The target is a phage tail assembly protein from Pseudomonadota.

Target sequence: MENKTVTLDQAIQRGDTTITEIQLRKPKAGEMRGLNMTDVVQMDVNALTKLLPRITAPILTEAEIGNMDPADLMQLGSEVSAFLVPKKMAYLIA

Starting binder sequence: PTIEEMAEEVEKLITTPEFERLVKKHLNLTDGQAERFVKKMQELLKEPPLPIIIFVPNFMRKVQ

The predicted pose of the binder on its target:
Amino acid sequence: MENKTVTLDQAIQRGDTTITEIQLRKPKAGEMRGLNMTDVVQMDVNALTKLLPRITAPILTEAEIGNMDPADLMQLGSEVSAFLVPKKMAYLIA
Amino acid sequence: PTIEEMAEEVEKLITTPEFERLVKKHLNLTDGQAERFVKKMQELLKEPPLPIIIFVPNFMRKVQ
């Protein structure tokens, strides 16, 4: 299955709920609408902030993403980038 | 170069104190945030390395 579970180093507090694990799934074409593929692959913060709410469980808000520890945001962004880039194309982008 | 060879070169760069300072400065991070960020990069470089292999060269072009 195309889902990936990411454990956060810095939990997100949502009222009485503490979020420590995020399930990511591979974006569908429609979920990439309005986003630049290159920006997402390069882990641009603005691009990730728009994309992650569409593909996370629990659904993360843009505010929560904006307040996330940068290391955890990199973890999430790296899994998204891995969904999108075939291994044979990695050297072309680097 | 193979993926493994590129990962080795990236690993050498990201383990330097100079790299952590550049990350802290250009991403406007605290000392703790920068340390966690670079440690996460090192972990991710082990598996799956491709996102970090893409990220680091592009970051370095922007800061140099």

All structures and binding outcomes here are computational predictions, and none has been measured.

What happens when the binder changes from I to V at position 3, M to Y at position 41 and P to R at position 51?

Result: The variant scores far below the starting design, which remains the parent, the design on which changes are made. Y41 keeps the contact with target M74, but R51 lies against target A82 and A90 instead of S78 and S81. The binder shifts, and its K40 loses a hydrogen bond to target Q75. The larger side chains may fit poorly, though no single change can be blamed.

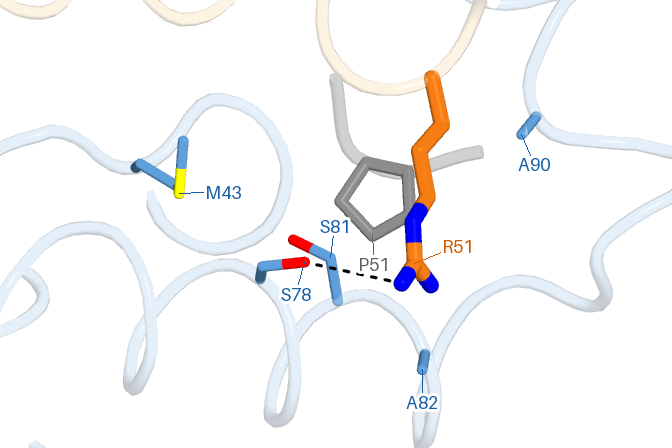
P to R at position 51 near target S78, S81, A82 and A90, with the old side chain gray, the new one orange and target residues blue. Each close-up shows one of several predicted models, with close polar atoms joined by dashes; the text counts only contacts that most of the models share.

What about K to L at position 40, M to I at position 41 and N to K at position 58?

Result: Binding is predicted to weaken greatly, and the variant cannot be placed reliably on the target. In the parent, K40 forms a salt bridge with target D9 and a hydrogen bond with target Q75, while M41 rests against target M74. A leucine side chain can make neither polar interaction, which may contribute.

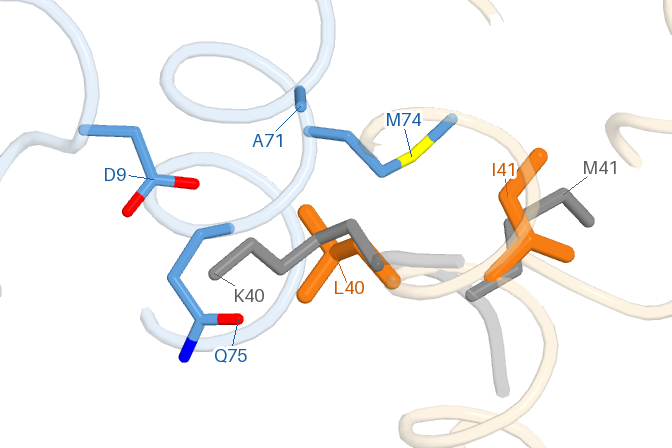
K to L at position 40 and M to I at position 41, with target D9, A71, M74 and Q75.

How do M to L at position 6 and P to A at position 51 fare?

Result: The pair is computed to be unfavorable. A51, in the binder's fourth helix, still meets target S78 but trades S81 for M43, and binder L44 and F55 lose contact with target M74. Proline's rigid ring may help position this part of the interface.

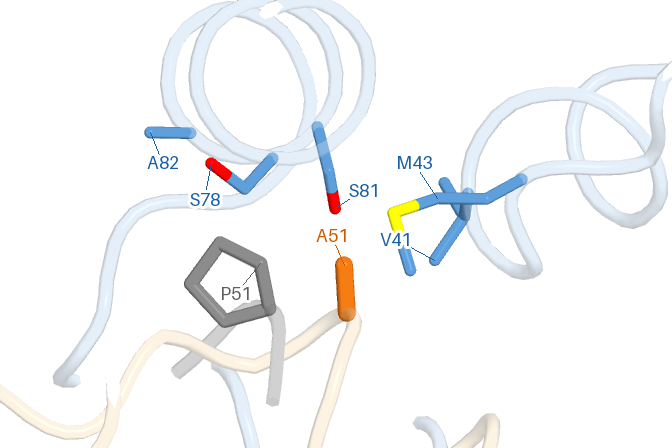
P to A at position 51, beside target M43, S78 and S81.

What follows from K to R at position 40 and L to E at position 50?

Result: The variant is predicted to bind much more weakly, with no dependable bound arrangement. Arginine keeps the positive charge, but its broader tip may not suit the site by target D9 and Q75. Binder L50 has no consistent contact in this parent, yet a negative charge there could also be responsible.

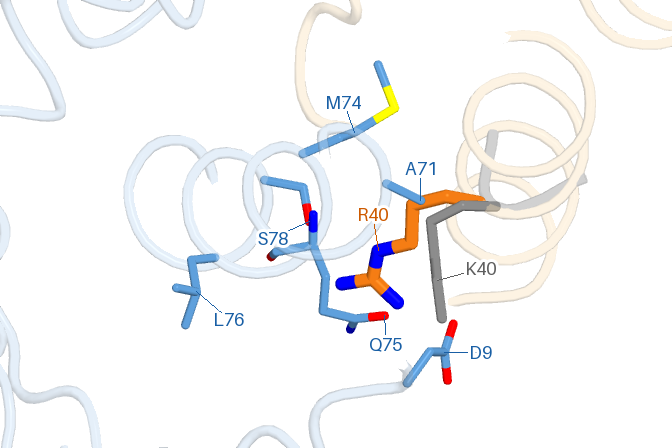
K to R at position 40, overlaid on the parent's pose near target D9, A71 and Q75.

What comes of K to R at position 12, L to F at position 29 and P to Q at position 48?

Result: This variant scores above the parent and replaces it. In a binder loop, P48 only grazes target A82, whereas Q48 rests against it and donates a hydrogen bond to the backbone of target S78, something proline cannot do. F29 keeps the contact with target P70, R12 makes no lasting contact, and binder N58 gains a hydrogen bond to target Q42. Either loop change could account for the gain.

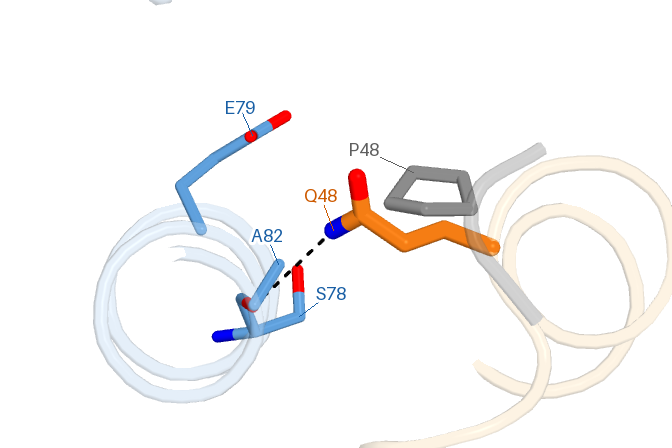
P to Q at position 48, with target S78, E79 and A82.

How does the binder respond to P to S at position 1 and P to K at position 57?

Result: It is predicted to bind more tightly, and both changes are kept. Neither new residue holds a target contact. Binder I3 gains one with target A90, but position 1 loses its backbone hydrogen bond to target Y91, and Q48 loses its hold on target S78 and A82. The contacts do not explain the gain, although removing a proline may steady the fourth helix.

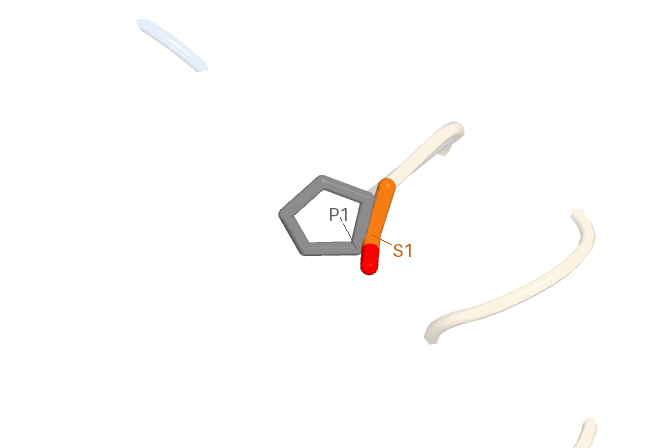
P to S at position 1, with no target residue near enough to draw.

What is the effect of E to K at position 43 and L to N at position 45?

Result: The pair is computed to be favorable, and this variant becomes the parent. Both positions lie in the third helix and have no persistent target contact before or after. Binder Q48 regains its contact with target A82, so the benefit may be indirect.

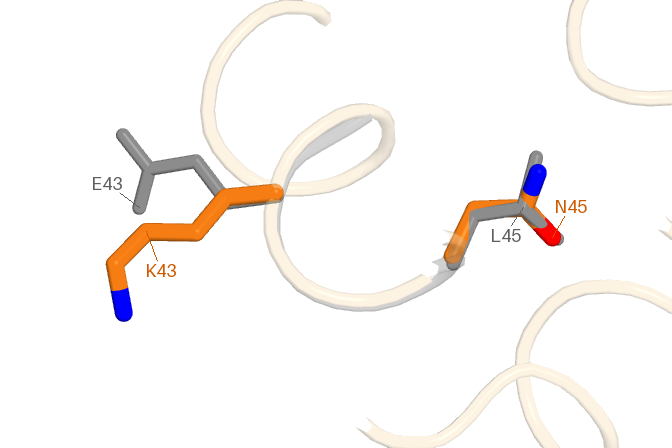
E to K at position 43 and L to N at position 45, with no target residue close enough to show.

What about P to I at position 51 together with F to L at position 55?

Result: The variant scores far below the parent. I51 retains target S78 and S81 but loses A82, while L55 still reaches target M43 and M74. Nearby, binder Q48, L50 and I52 also lose contacts. These replacements are hydrophobic too, which suggests that shape matters on this face.

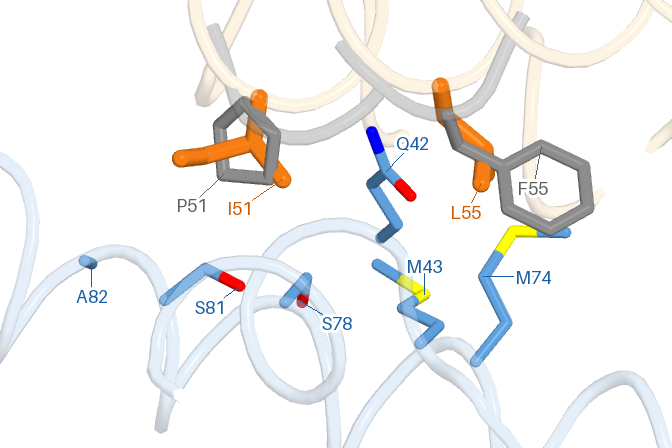
P to I at position 51 and F to L at position 55, with target M43, M74, S78, S81 and A82.

How do Q to L at position 33, Q to G at position 48 and I to V at position 54 fare?

Result: Together they are predicted to weaken binding sharply. L33 and V54 keep the same target partners, but G48 has no side chain to offer target A82, and binder P51 loses that contact too. A looser loop, or less complete filling by the smaller valine, could contribute.

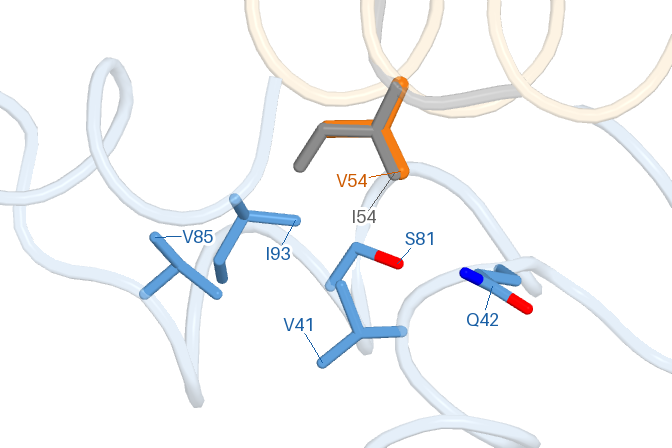
I to V at position 54, among target V41, Q42 and I93.

What happens with Q to M at position 33, R to Y at position 36 and N to E at position 58?

Result: The combination is computed to be strongly unfavorable. Y36 hydrogen-bonds to target D9 and touches target A71, but the salt bridge from R36 to target D69 is gone. M33 and E58 keep their partners, while binder I52 and F55 lose target M74. Removing a positive charge beside the target's aspartates is a plausible cause.

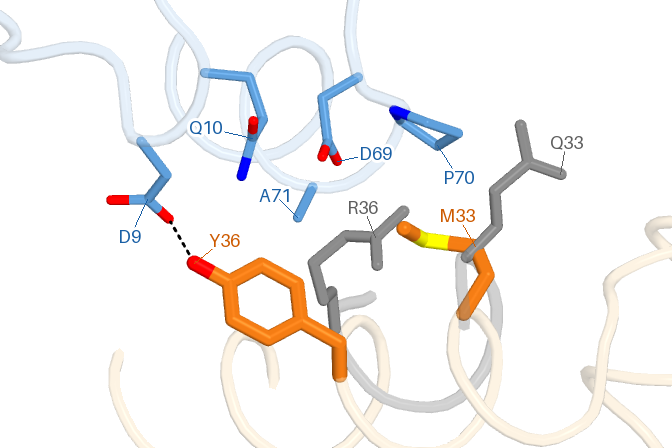
R to Y at position 36 and Q to M at position 33, with target D9, D69, P70 and A71.

What do Q to E at position 48 and N to F at position 58 do?

Result: The variant is predicted to bind more weakly. Where Q48 rests on target A82, E48 brings a negative charge close to target E79, which probably repels it. F58 stays against target Q42, but binder I54 loses its own contact there, so either change may matter.

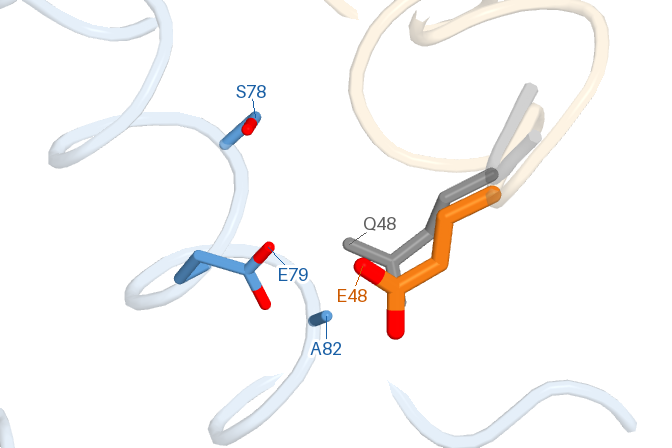
Q to E at position 48, near target S78, E79 and A82.

What follows from E to N at position 11, F to L at position 29 and Q to P at position 48?

Result: This variant scores below the parent. Position 11 stays clear of the interface, L29 still meets target P70, and P48 only brushes target A82 and K87. Because positions 29 and 48 return to their starting residues, this supports a role for F29, Q48 or both, without separating them.

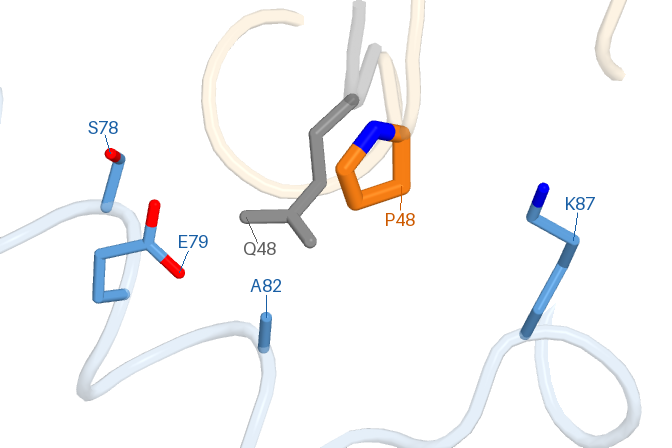
Q to P at position 48, with target S78, E79, A82 and K87.

What comes of R to I at position 36 and F to N at position 37?

Result: Predicted binding is far weaker, and the binder's placement becomes uncertain. In the parent, these third-helix neighbors supply the salt bridge to target D69 and an aromatic ring against target P70 and M74. Isoleucine has no charge, and asparagine is small and polar, so both interactions are probably compromised.

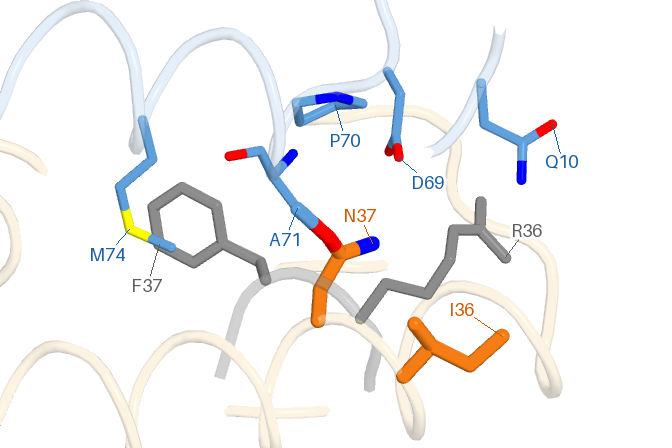
R to I at position 36 and F to N at position 37, with target D69, P70 and M74.

How does the binder respond to I to E at position 3, M to L at position 6 and L to K at position 50?

Result: It scores about level with the parent, which is retained. E3 gives up the contact with target A90, and K50 only skims target V85 and K87, where L50 sits against V85 and A90. Binder I52 also loses target M74. New contacts from binder L6 and K57 to target I93, and from binder I54 to target V85, may compensate.

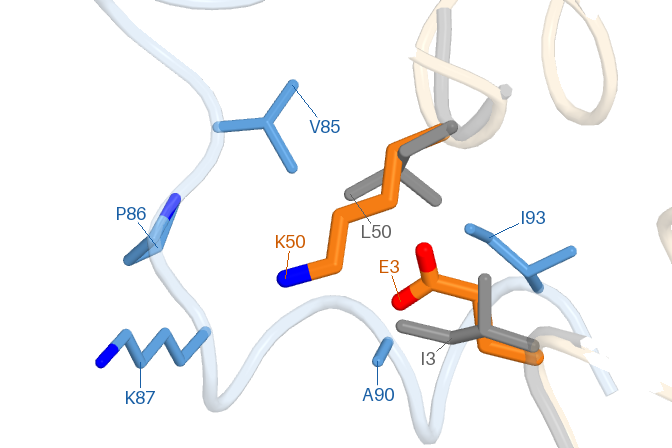
L to K at position 50 and I to E at position 3, near target V85, K87 and A90.

What about M to L at position 6 with R to K at position 36?

Result: The pair is predicted to weaken binding greatly. K36 still forms a salt bridge with target D69, but binder Q33 loses target P70, and binder K40 sits less closely against target Q75. L6 just grazes target A94 and is tolerated in the previous variant, so position 36 is the likelier cause. Arginine's reach and flat charged group may matter beyond its charge.

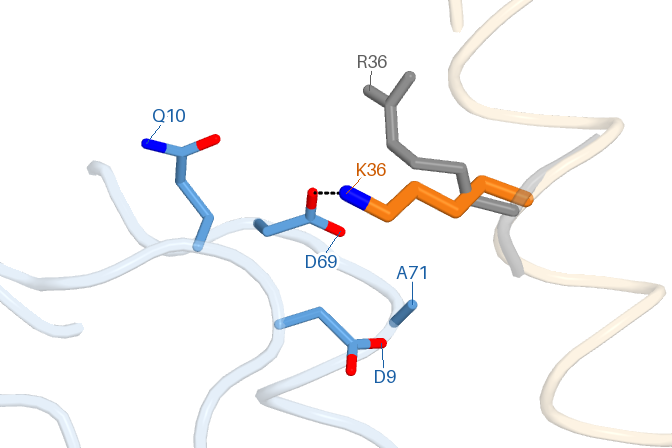
R to K at position 36, with target D9, Q10, D69 and A71.

What is the effect of M to K at position 6, I to Y at position 54 and K to G at position 57?

Result: The set is computed to be unfavorable. Y54 keeps target V41 but exchanges Q42 and I93 for V85, while K6 and G57 make no stable contact. The ring may fit less well than isoleucine, and glycine may loosen the fourth helix.

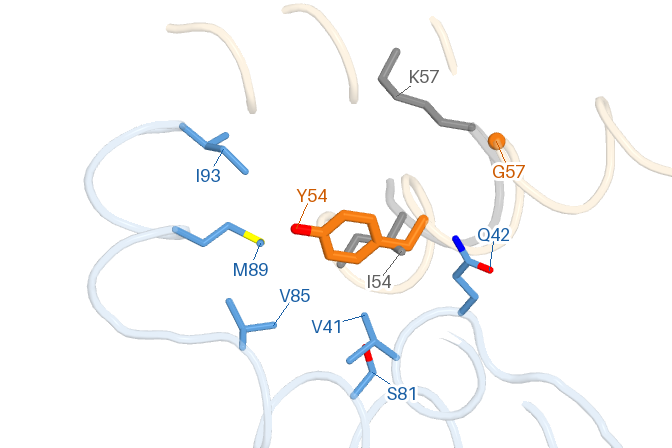
I to Y at position 54 and K to G at position 57, with target V41, Q42, V85 and I93.

How do L to F at position 44 and K to E at position 57 fare?

Result: The variant is predicted to bind more weakly. L44 lies against target M74 and Q75, whereas F44 meets target S78 and E79, and binder Q48 and I52 lose contacts. The ring may be too bulky for leucine's place, though E57 reverses a charge and could matter without touching the target.

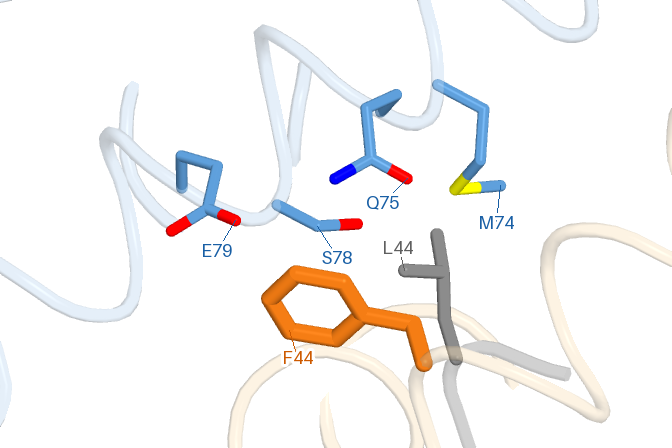
L to F at position 44, beside target M74, Q75, S78 and E79.

What happens with F to W at position 37 and L to H at position 44?

Result: The variant scores far below the parent. W37 keeps target P70 and M74, but H44 leaves target M74 and Q75 for a hydrogen bond to S78. Binder I52 and F55 lose target M74 as well. The new polar contacts, including a salt bridge from binder K40 to target D72, apparently cannot offset the disturbed hydrophobic cluster.

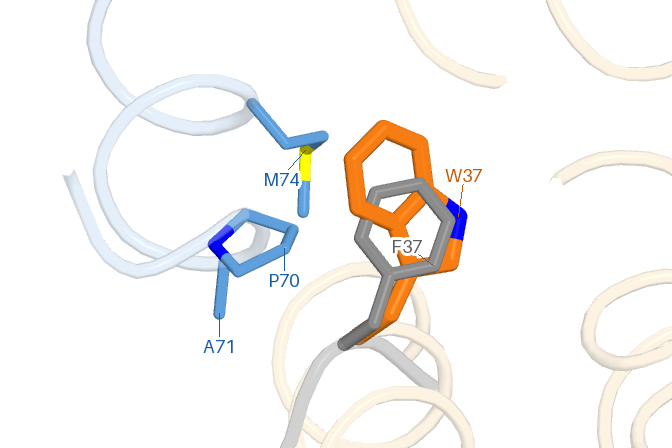
F to W at position 37, with target P70, A71 and M74.

Which design scores best overall?

It is the parent carrying S1, R12, F29, K43, N45, Q48 and K57. It is predicted to bind far more tightly than the starting design, and its interface is modelled with confidence.

Final binder sequence: STIEEMAEEVERLITTPEFERLVKKHLNFTDGQAERFVKKMQKLNKEQPLPIIIFVKNFMRKVQ

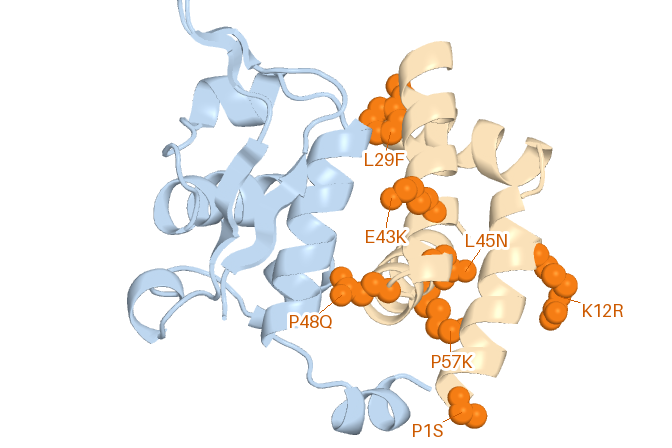
The final complex, with the target pale blue, the binder pale orange and side chains that differ from the start as orange spheres.

What does this target want from a binder?

The predictions favor a hydrophobic cluster around target M74, formed by binder F37, M41, L44, I52 and F55. Beside it they favor particular positive side chains: R36 for target D69, and K40 for target D9 and Q75. They also favor compact P51 against target S78, S81 and A82, branched I54 against target V41, Q42 and I93, aromatic F29 at target P70, and neutral Q48 near target A82. Since the changes come in groups, each of these preferences is an inference.

The predictions argue against bulkier or polar replacements in the cluster, exchanging lysine and arginine at the salt bridges, and a negative charge near target E79. Binder positions 3, 6 and 50 appear more tolerant, at least in combination. Changes outside the contact surface, such as replacing the helical proline at position 57, can also accompany tighter predicted binding.